# Residue replacements in a minibinder against a Veillonella YqgF/RNase H-like protein

The target was the YqgF/RNase H-like domain-containing protein from Veillonella.

Target sequence: MQEDTKLKHEVQNETLNATAAEPLLLAVDPGREKSGVAVMTAAAATLVFKDILPTAELTDGLKALLNKFKTVNELICGNGTNHKFVFHILETLAKTEGVPVSLAEEAHTTEAARKRYFEFHPPTGLKRLVPKGMLYPPVPVDDFTAWIIGEQYILGKKERG

Starting binder sequence: QSEKEIELLKKLVTEIIDLAIEQTTNFINAEKNQGFKFSKQQTIDFINYIIGMLKVARLLQKEVDRLQ

A model of the two together, with the target as the first chain:
Amino acid sequence: MQEDTKLKHEVQNETLNATAAEPLLLAVDPGREKSGVAVMTAAAATLVFKDILPTAELTDGLKALLNKFKTVNELICGNGTNHKFVFHILETLAKTEGVPVSLAEEAHTTEAARKRYFEFHPPTGLKRLVPKGMLYPPVPVDDFTAWIIGEQYILGKKERG
Amino acid sequence: QSEKEIELLKKLVTEIIDLAIEQTTNFINAEKNQGFKFSKQQTIDFINYIIGMLKVARLLQKEVDRLQ
Repeated sequence: MQEDTKLKHEVQNETLNATAAEPLLLAVDPGREKSGVAVMTAAAATLVFKDILPTAELTDGLKALLNKFKTVNELICGNGTNHKFVFHILETLAKTEGVPVSLAEEAHTTEAARKRYFEFHPPTGLKRLVPKGMLYPPVPVDDFTAWIIGEQYILGKKERG
Repeated sequence: QSEKEIELLKKLVTEIIDLAIEQTTNFINAEKNQGFKFSKQQTIDFINYIIGMLKVARLLQKEVDRLQ
């Protein structure tokens, strides 16, 4: 058995939690050049893994993640602009891996990702005096967006009014 | 005493200018590369905020000059 280890080397320090037996969900924030990926618990959206991958490498990266996280039982793709290509990648993987794929709403996820980035990377020094509405991340946050997409999907399934 | 005050003020001037550069860079990158879409008013508000920061740095620099 041979795995693509490229993803492991690039992203191991972003893993917050790992559970071997609990049902997991894999969410993707589709993009033209880069896509966010996040693996989380299906019950509570507790983050297990997140990364930003070149979209051209997404198929191999997702295969490696599914091999690493064998209890992933659902694939989620955001339905934002230009999601069609990435969704077809996920549909193909869904068929070969036996894991269903769903589209999820992508409302307000960019602003939520910005807010969550700063919860995990609190401003330091003089940045603490900057109004939070005026702070922007110095790096892409597509990985946080993917996490939020999965979280909102889970909450939407639980919410019955 | 006075020399320590001057050194603190010089450091603050530098830090405020560096922060303004960093924040402006991040704002531009957010719109160009990270999917943020800013209205004209949001852009104006951000520019005015940066100008305010630079005005504070200018006032601190004047105080440095006065103390020397």

All structures and binding outcomes here were predicted by computation, and none was measured.

1. Q23W replaced Gln23 in the binder's first helix, which lay against target Val130 and hydrogen-bonded to the backbone of target Met134. The predicted outcome was a loss of binding, so the starting design remained the incumbent. Trp23 kept the hydrogen bond and covered target Val130, Pro131 and Met134. Binder Phe46 gained contact with target Met134, but binder Tyr49 lost target Val130, suggesting that the bulky indole crowded its neighbour.

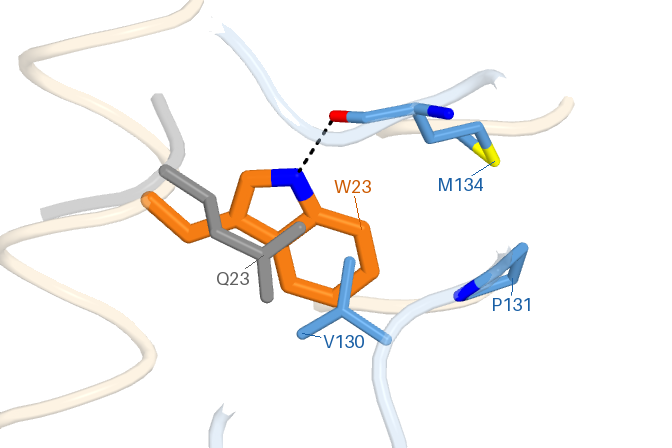
Q23W is shown with the old side chain in gray, the new one in orange, and target Val130, Pro131 and Met134 in blue. Throughout, dashed lines are the polar contacts of just the one model drawn; the description keeps to bonds found in a majority of the models.

2. F38I+Y49F changed binder Phe38, a loop residue resting on target Tyr136, and binder Tyr49, which met target Val130, Pro131 and Met134 from the second helix. Predicted affinity went up, and this design became the incumbent, carrying both replacements forward. Ile38 and Phe49 kept the same partners, so the contacts did not explain the gain. Shedding a hydroxyl beside a nonpolar patch may have helped, but neither replacement was tested alone.

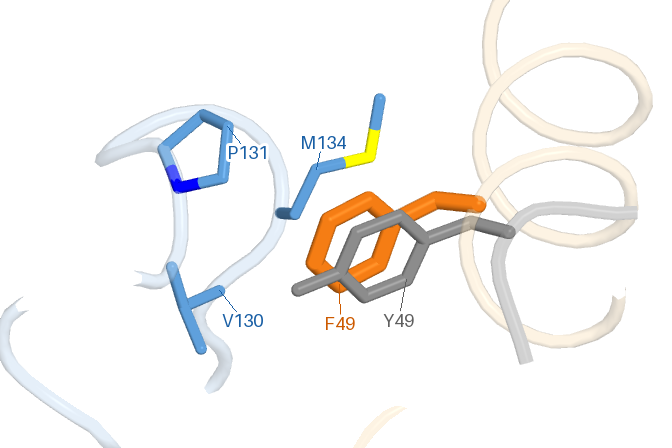
Y49F is shown beside target Val130, Pro131 and Met134.

3. E22D+F49A shortened binder Glu22, which formed a salt bridge from the first helix to target Lys127, and binder Phe49, which covered target Val130, Pro131 and Met134. Together they made the binder bind far worse in the prediction, and the incumbent stayed. Asp22 had no stable partner, and Ala49 reached only target Met134. Losing both a charge pair and nonpolar packing probably caused the drop, though their shares could not be separated.

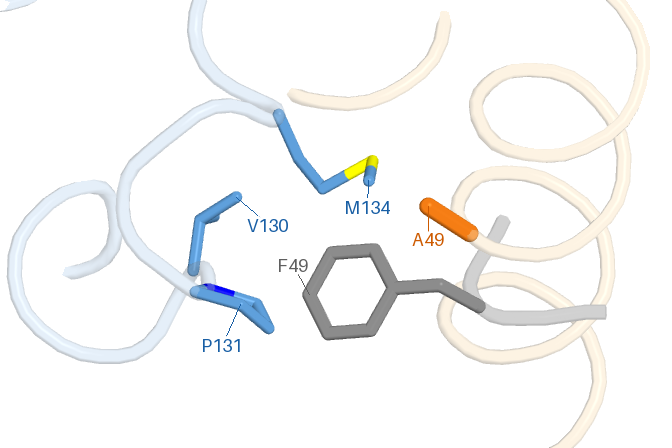
F49A is shown with target Val130, Pro131 and Met134.

4. E15D shortened Glu15 in the binder's first helix, which only grazed target Leu126. The variant was expected to bind about as well as the incumbent and was not kept. Asp15 settled against target Leu126, but a carboxylate presumably had little to offer a leucine side chain.

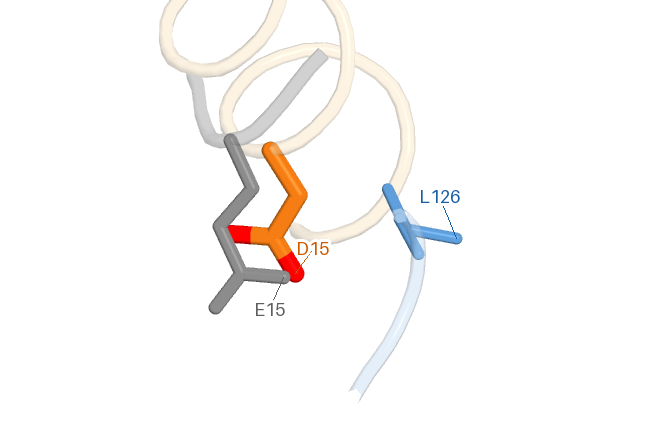
E15D is shown next to target Leu126.

5. I16F+F27G altered the binder's first helix, where Ile16 brushed target Leu126 and Phe27 rested on target Tyr136. The computed outcome was weaker binding, and the incumbent stood. Phe16 engaged target Leu126 and Leu129, while Gly27 hardly reached target Tyr136. Binder Leu19 and Gln23 gained target Val130 and binder Phe36 gained target Tyr136, whereas binder Leu12 lost target Leu126 and binder Asn26 lost target Pro137. Glycine removed an aromatic contact and tends to destabilize helices, a plausible cause, although Phe16 could also have contributed.

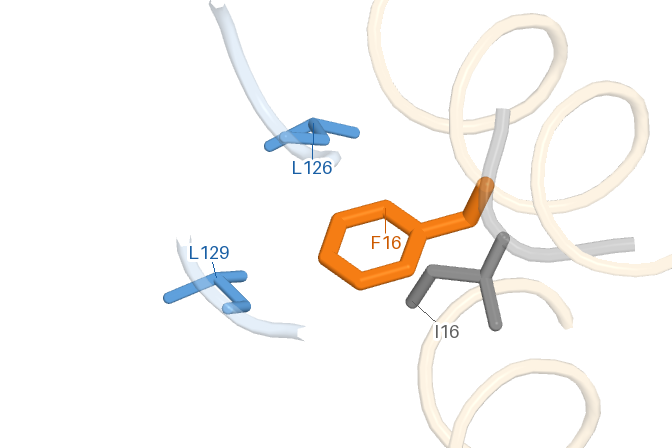
I16F is shown with target Leu126 and Leu129.

6. L12F+E15I changed two residues of the binder's first helix near target Leu126, with Leu12 sitting against it and Glu15 just skimming it. Predicted affinity went down, and neither replacement was kept. Ile15 made contact with target Leu126, but Phe12 held no steady contact with the target. The ring may have fitted poorly where leucine had sat, though the pairing left the cause uncertain.

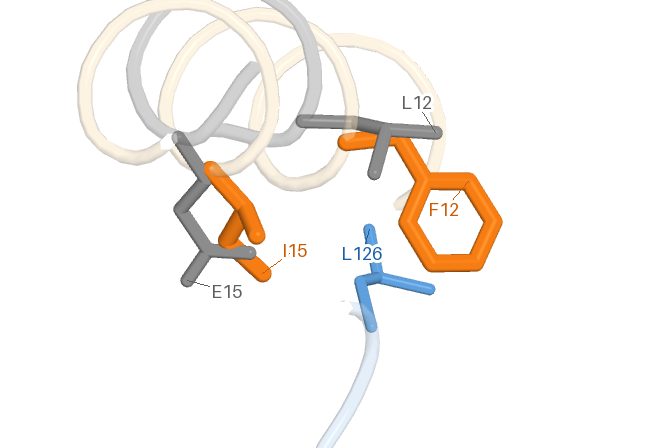
L12F+E15I is shown around target Leu126.

7. F36W enlarged Phe36 in the binder's loop, which touched target Thr110, Arg114 and Val141. The replacement made the binder bind no differently in the model, and the incumbent remained. Trp36 kept target Thr110 and Arg114 and exchanged Val141 for Tyr136 and Pro137, while binder Gln23 picked up target Leu135. The larger ring seemed to redistribute the packing without improving it.

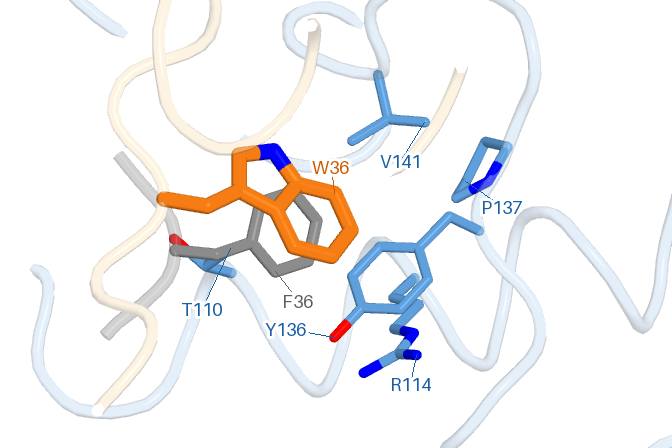
F36W is shown among target Thr110, Arg114, Tyr136, Pro137 and Val141.

8. D45L replaced Asp45 in the binder's second helix, which had only a glancing contact with target Met134. The variant was predicted to bind about as avidly as the incumbent and was set aside. Leu45 still hardly met target Met134, and binder Ile38 lost target Tyr136. The position was perhaps too peripheral for leucine to bury much surface.

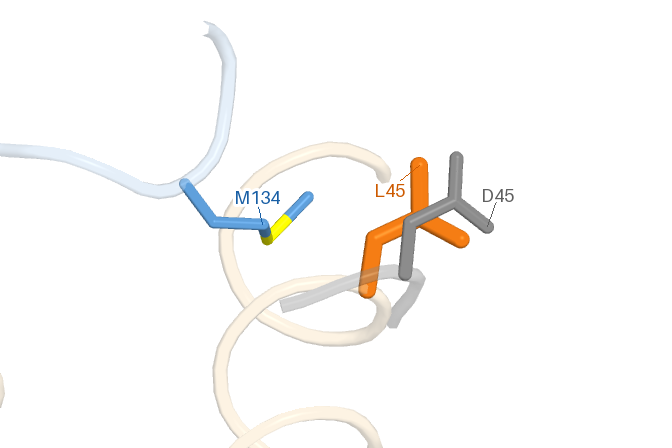
D45L is shown near target Met134.

9. D45M put methionine in place of the same binder Asp45, at the fringe of target Met134. The outcome was no real change in predicted binding, and the incumbent held. The flexible Met45 did reach target Met134, and binder Gln23 gained target Leu135, but binder Phe36 lost target Arg114. These shifts may have cancelled out, or each may have mattered little.

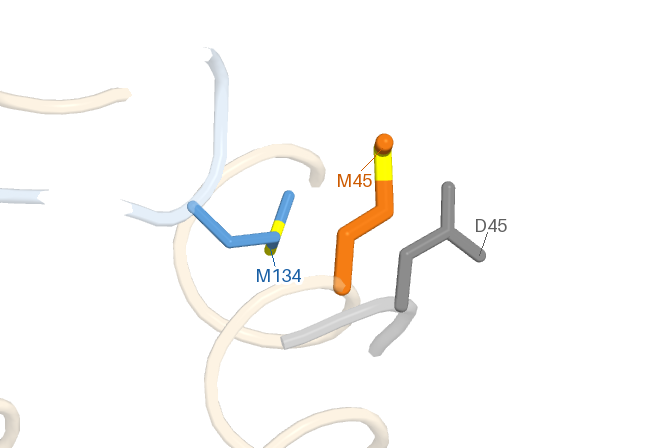
D45M is shown beside target Met134.

10. F46I replaced Phe46 in the binder's second helix, which lay against target Met134 and Tyr136. Predicted affinity was flat, so Phe46 stayed. Ile46 retained both partners, and binder Phe36 gained target Tyr136. A branched aliphatic side chain apparently served here as well as a ring.

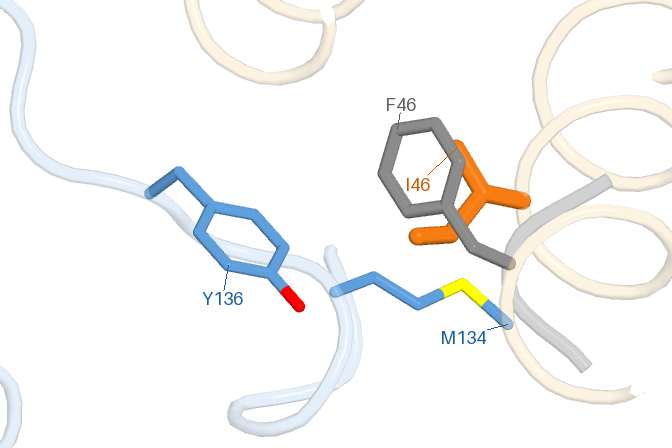
F46I is shown with target Met134 and Tyr136.

11. E22D+F46V shortened binder Glu22, the salt-bridge partner of target Lys127, and binder Phe46, which contacted target Met134 and Tyr136. The pair left modelled binding about the same and was not adopted. Asp22 kept the salt bridge this time, while Val46 only brushed its former partners. Binder Leu19 gained target Val130, and binder Gln23 and Gln42 hydrogen-bonded to the backbones of target Met134 and Gly133, respectively, perhaps compensating. The tolerance of Asp22 here hinted that F49A had mattered more in design 3, without proving it.

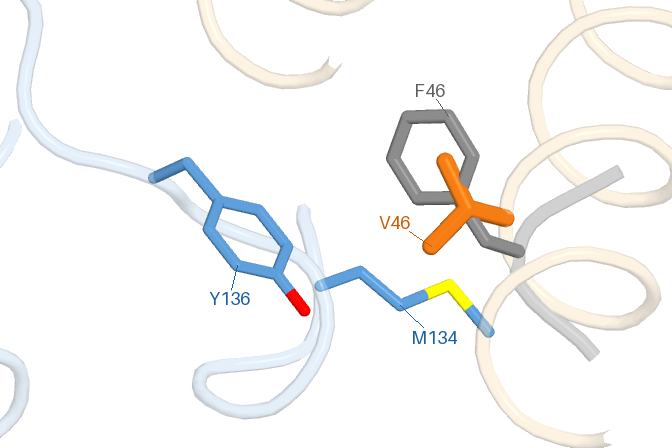
F46V is shown with target Met134 and Tyr136.

12. Q23L replaced binder Gln23, which in the incumbent made only faint contact with target Lys127, Met134, Leu135 and Tyr136. The variant was predicted to bind more avidly and became the incumbent, adding Q23L to F38I+Y49F. Leu23 nestled against target Val130. Binder Phe36 gained target Tyr136, while binder Phe46 lost that contact and binder Asn26 lost target Pro137. Leucine probably suited this nonpolar stretch better than a loosely engaged amide, while avoiding the bulk of tryptophan.

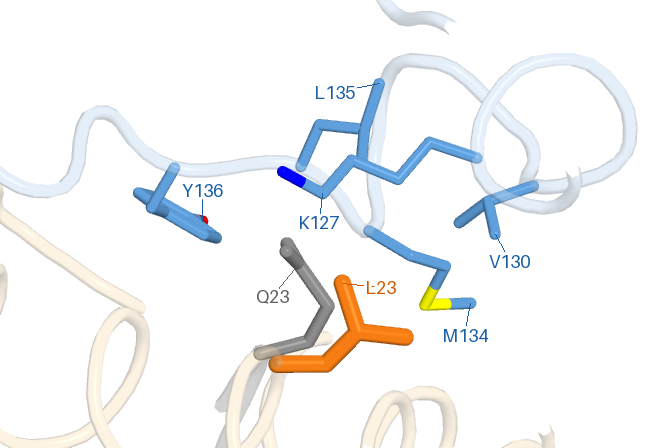
Q23L is shown with target Lys127, Val130, Met134, Leu135 and Tyr136.

13. T43V changed Thr43 in the binder's second helix, which had no lasting contact with the target. The computed outcome was essentially unchanged binding, and the incumbent stayed. Val43 found no partner either, so exchanging a hydroxyl for a methyl group probably left the interface alone.

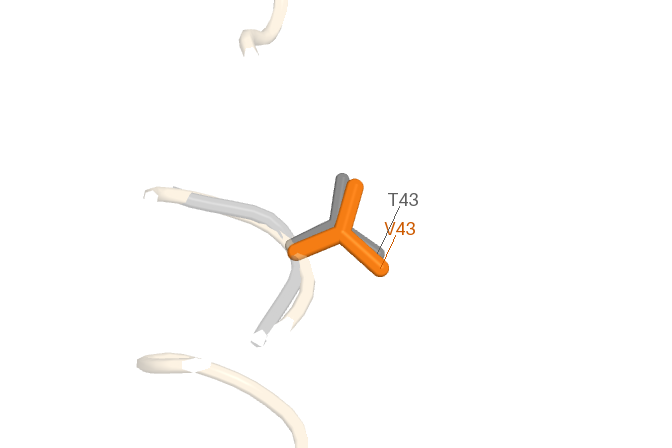
T43V is shown with no target residue close enough to draw.

14. I16L+Q34I changed binder Ile16, which grazed target Leu126, and the binder's loop residue Gln34, which rested on target Pro140. Predicted affinity stayed level, and the pair was not kept. Leu16 remained marginal, while Ile34 shifted to target Thr110 and Pro137. Binder Asn33 hydrogen-bonded to the backbone of target Pro137 and met target Val139 and Pro140. However, binder Leu12 lost target Leu126, and binder Phe36 lost target Arg114 and Tyr136. The design seemed to trade one set of contacts for a comparable one.

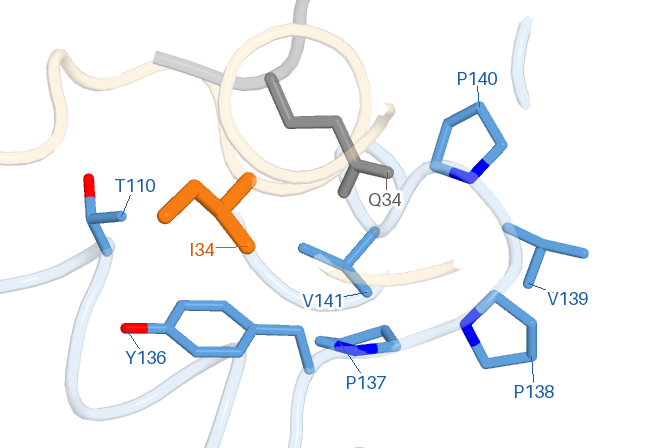
Q34I is shown with target Thr110 and the target stretch from Tyr136 to Val141.

15. L59E introduced a charge at Leu59 in the binder's second helix, which had no regular partner on the target. The replacement made no real difference to predicted binding and was not carried forward. Glu59 also stayed off the interface, presumably leaving its charge with nothing on the target to pair with.

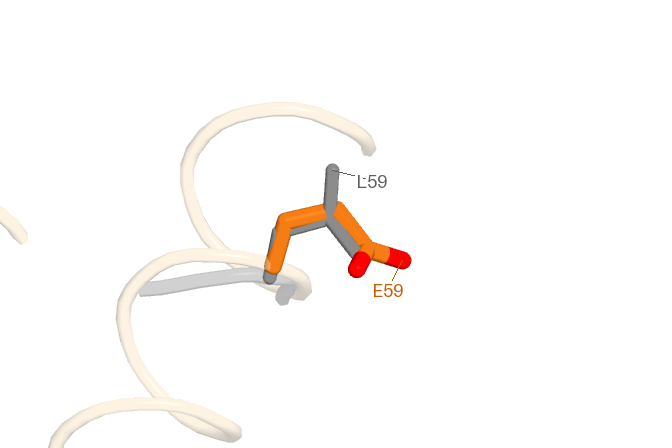
L59E is shown without target residues, none being near enough to draw.

16. F36Y+D45W changed binder Phe36, which now touched target Thr110, Arg114, Tyr136, Pro137 and Val141, and binder Asp45, which skimmed target Met134. The variant was expected to bind about as well as the incumbent, which stayed in place. Tyr36 kept target Thr110, Arg114 and Tyr136 but lost the others, and Trp45 scarcely reached target Met134. The retained loop contacts may have sufficed, with the extra bulk at binder position 45 adding little.

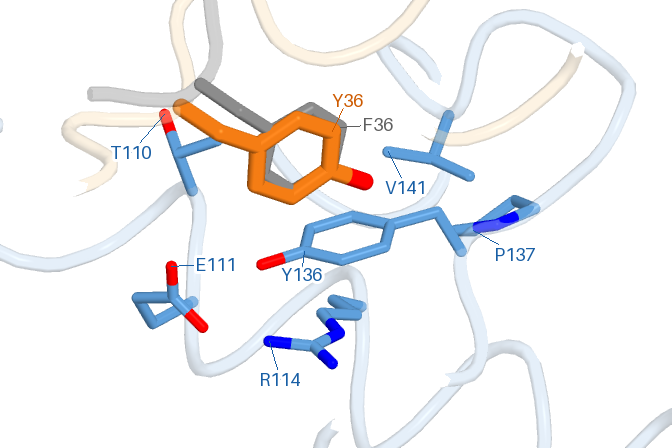
F36Y is shown among target Thr110, Glu111, Arg114, Tyr136, Pro137 and Val141.

17. F46I was made again, now in the incumbent carrying Leu23, where binder Phe46 leaned only on target Met134. The predicted outcome was no appreciable change in binding, and Phe46 was retained. Ile46 preserved that contact, again suggesting that the position did not need an aromatic ring.

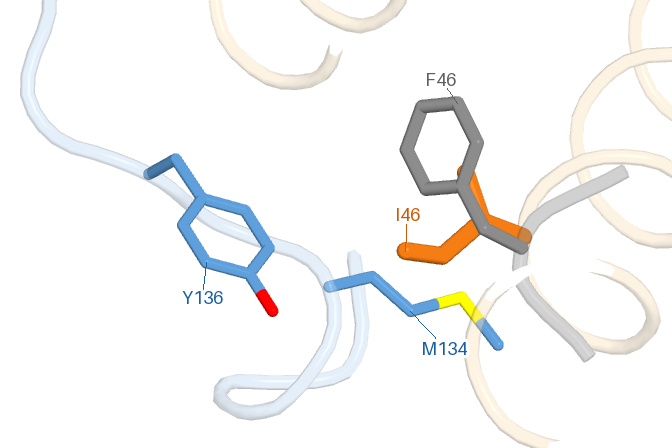
F46I is shown beside target Met134 and Tyr136.

18. T14P+F36Y changed Thr14 in the binder's first helix, which lacked a stable target contact, and binder Phe36, which spanned target Thr110, Arg114, Tyr136, Pro137 and Val141. Computed affinity was flat, and the incumbent held. Pro14 stayed off the interface, and Tyr36 again kept target Thr110, Arg114 and Tyr136. Proline usually strains a helix, so its apparent tolerance here was weak evidence that the fold would be unaffected.

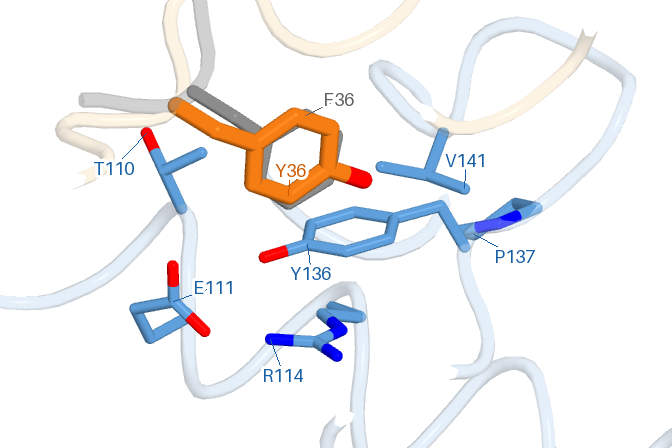
F36Y is shown with target Thr110, Glu111, Arg114, Tyr136, Pro137 and Val141.

19. F36L+D45P replaced binder Phe36, with those same partners, and binder Asp45, at the edge of target Met134. The pair made the binder bind no differently in the prediction and was not kept. Leu36 held only target Thr110 and Tyr136, Pro45 remained marginal, and binder Ile38 lost target Tyr136. Binder Asn33 gained a hydrogen bond to the backbone of target Pro137 and contacts with target Val139 and Pro140, which may have offset the losses.

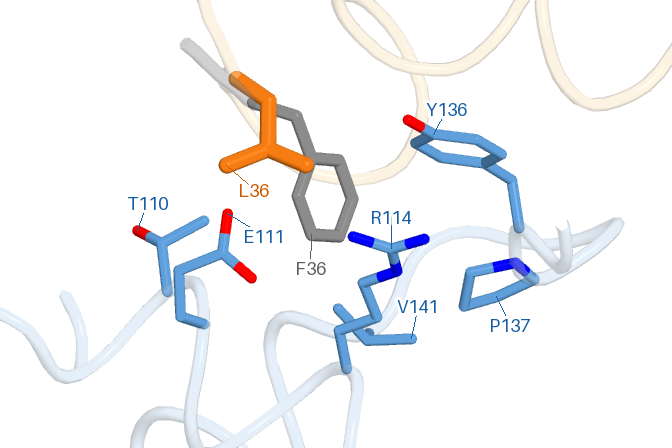
F36L is shown among target Thr110, Glu111, Arg114, Tyr136, Pro137 and Val141.

The best design overall was design 12, carrying Q23L+F38I+Y49F. It was predicted to bind far better than the starting design, and its interface was modelled with confidence.

Final binder sequence: QSEKEIELLKKLVTEIIDLAIELTTNFINAEKNQGFKISKQQTIDFINFIIGMLKVARLLQKEVDRLQ

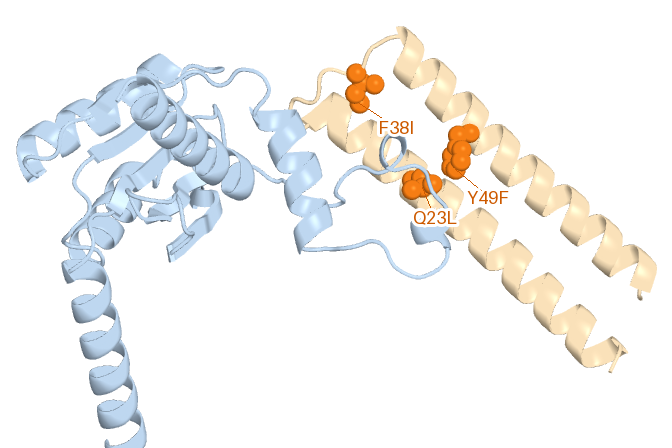
The final complex is shown with the target in pale blue, the binder in pale orange, and the side chains changed by Q23L+F38I+Y49F as orange spheres.

The predictions favored a binder that covered the target's loop from Val130 to Val141 mostly with nonpolar side chains of fitting size. At target Val130, Pro131 and Met134, that meant leucine at binder position 23 and phenylalanine at 49, the latter gained together with Ile38. Target Tyr136 was surrounded by binder Phe27, Ala30, Phe36 and Ile38, with binder Asn26 hydrogen-bonding to its backbone. Toward one end of the site, binder Leu12 and Leu19 lay against target Leu126, and an acidic residue at binder position 22 paired with target Lys127. Binder Leu19, Asn26 and Ala30 were never varied, so their roles rested on modelled contacts alone.

The predictions were permissive at binder positions 36 and 46, which accepted several aromatic or aliphatic side chains, and showed no benefit from the replacements at 43, 45 or 59. They disfavored tryptophan at binder position 23, as well as the paired replacements that stripped the ring from position 27 or 49 or put one at position 12. Extra contacts alone often brought no predicted gain: the favored binder kept its aromatic packing and salt bridge while shedding polar groups beside the target's nonpolar patch.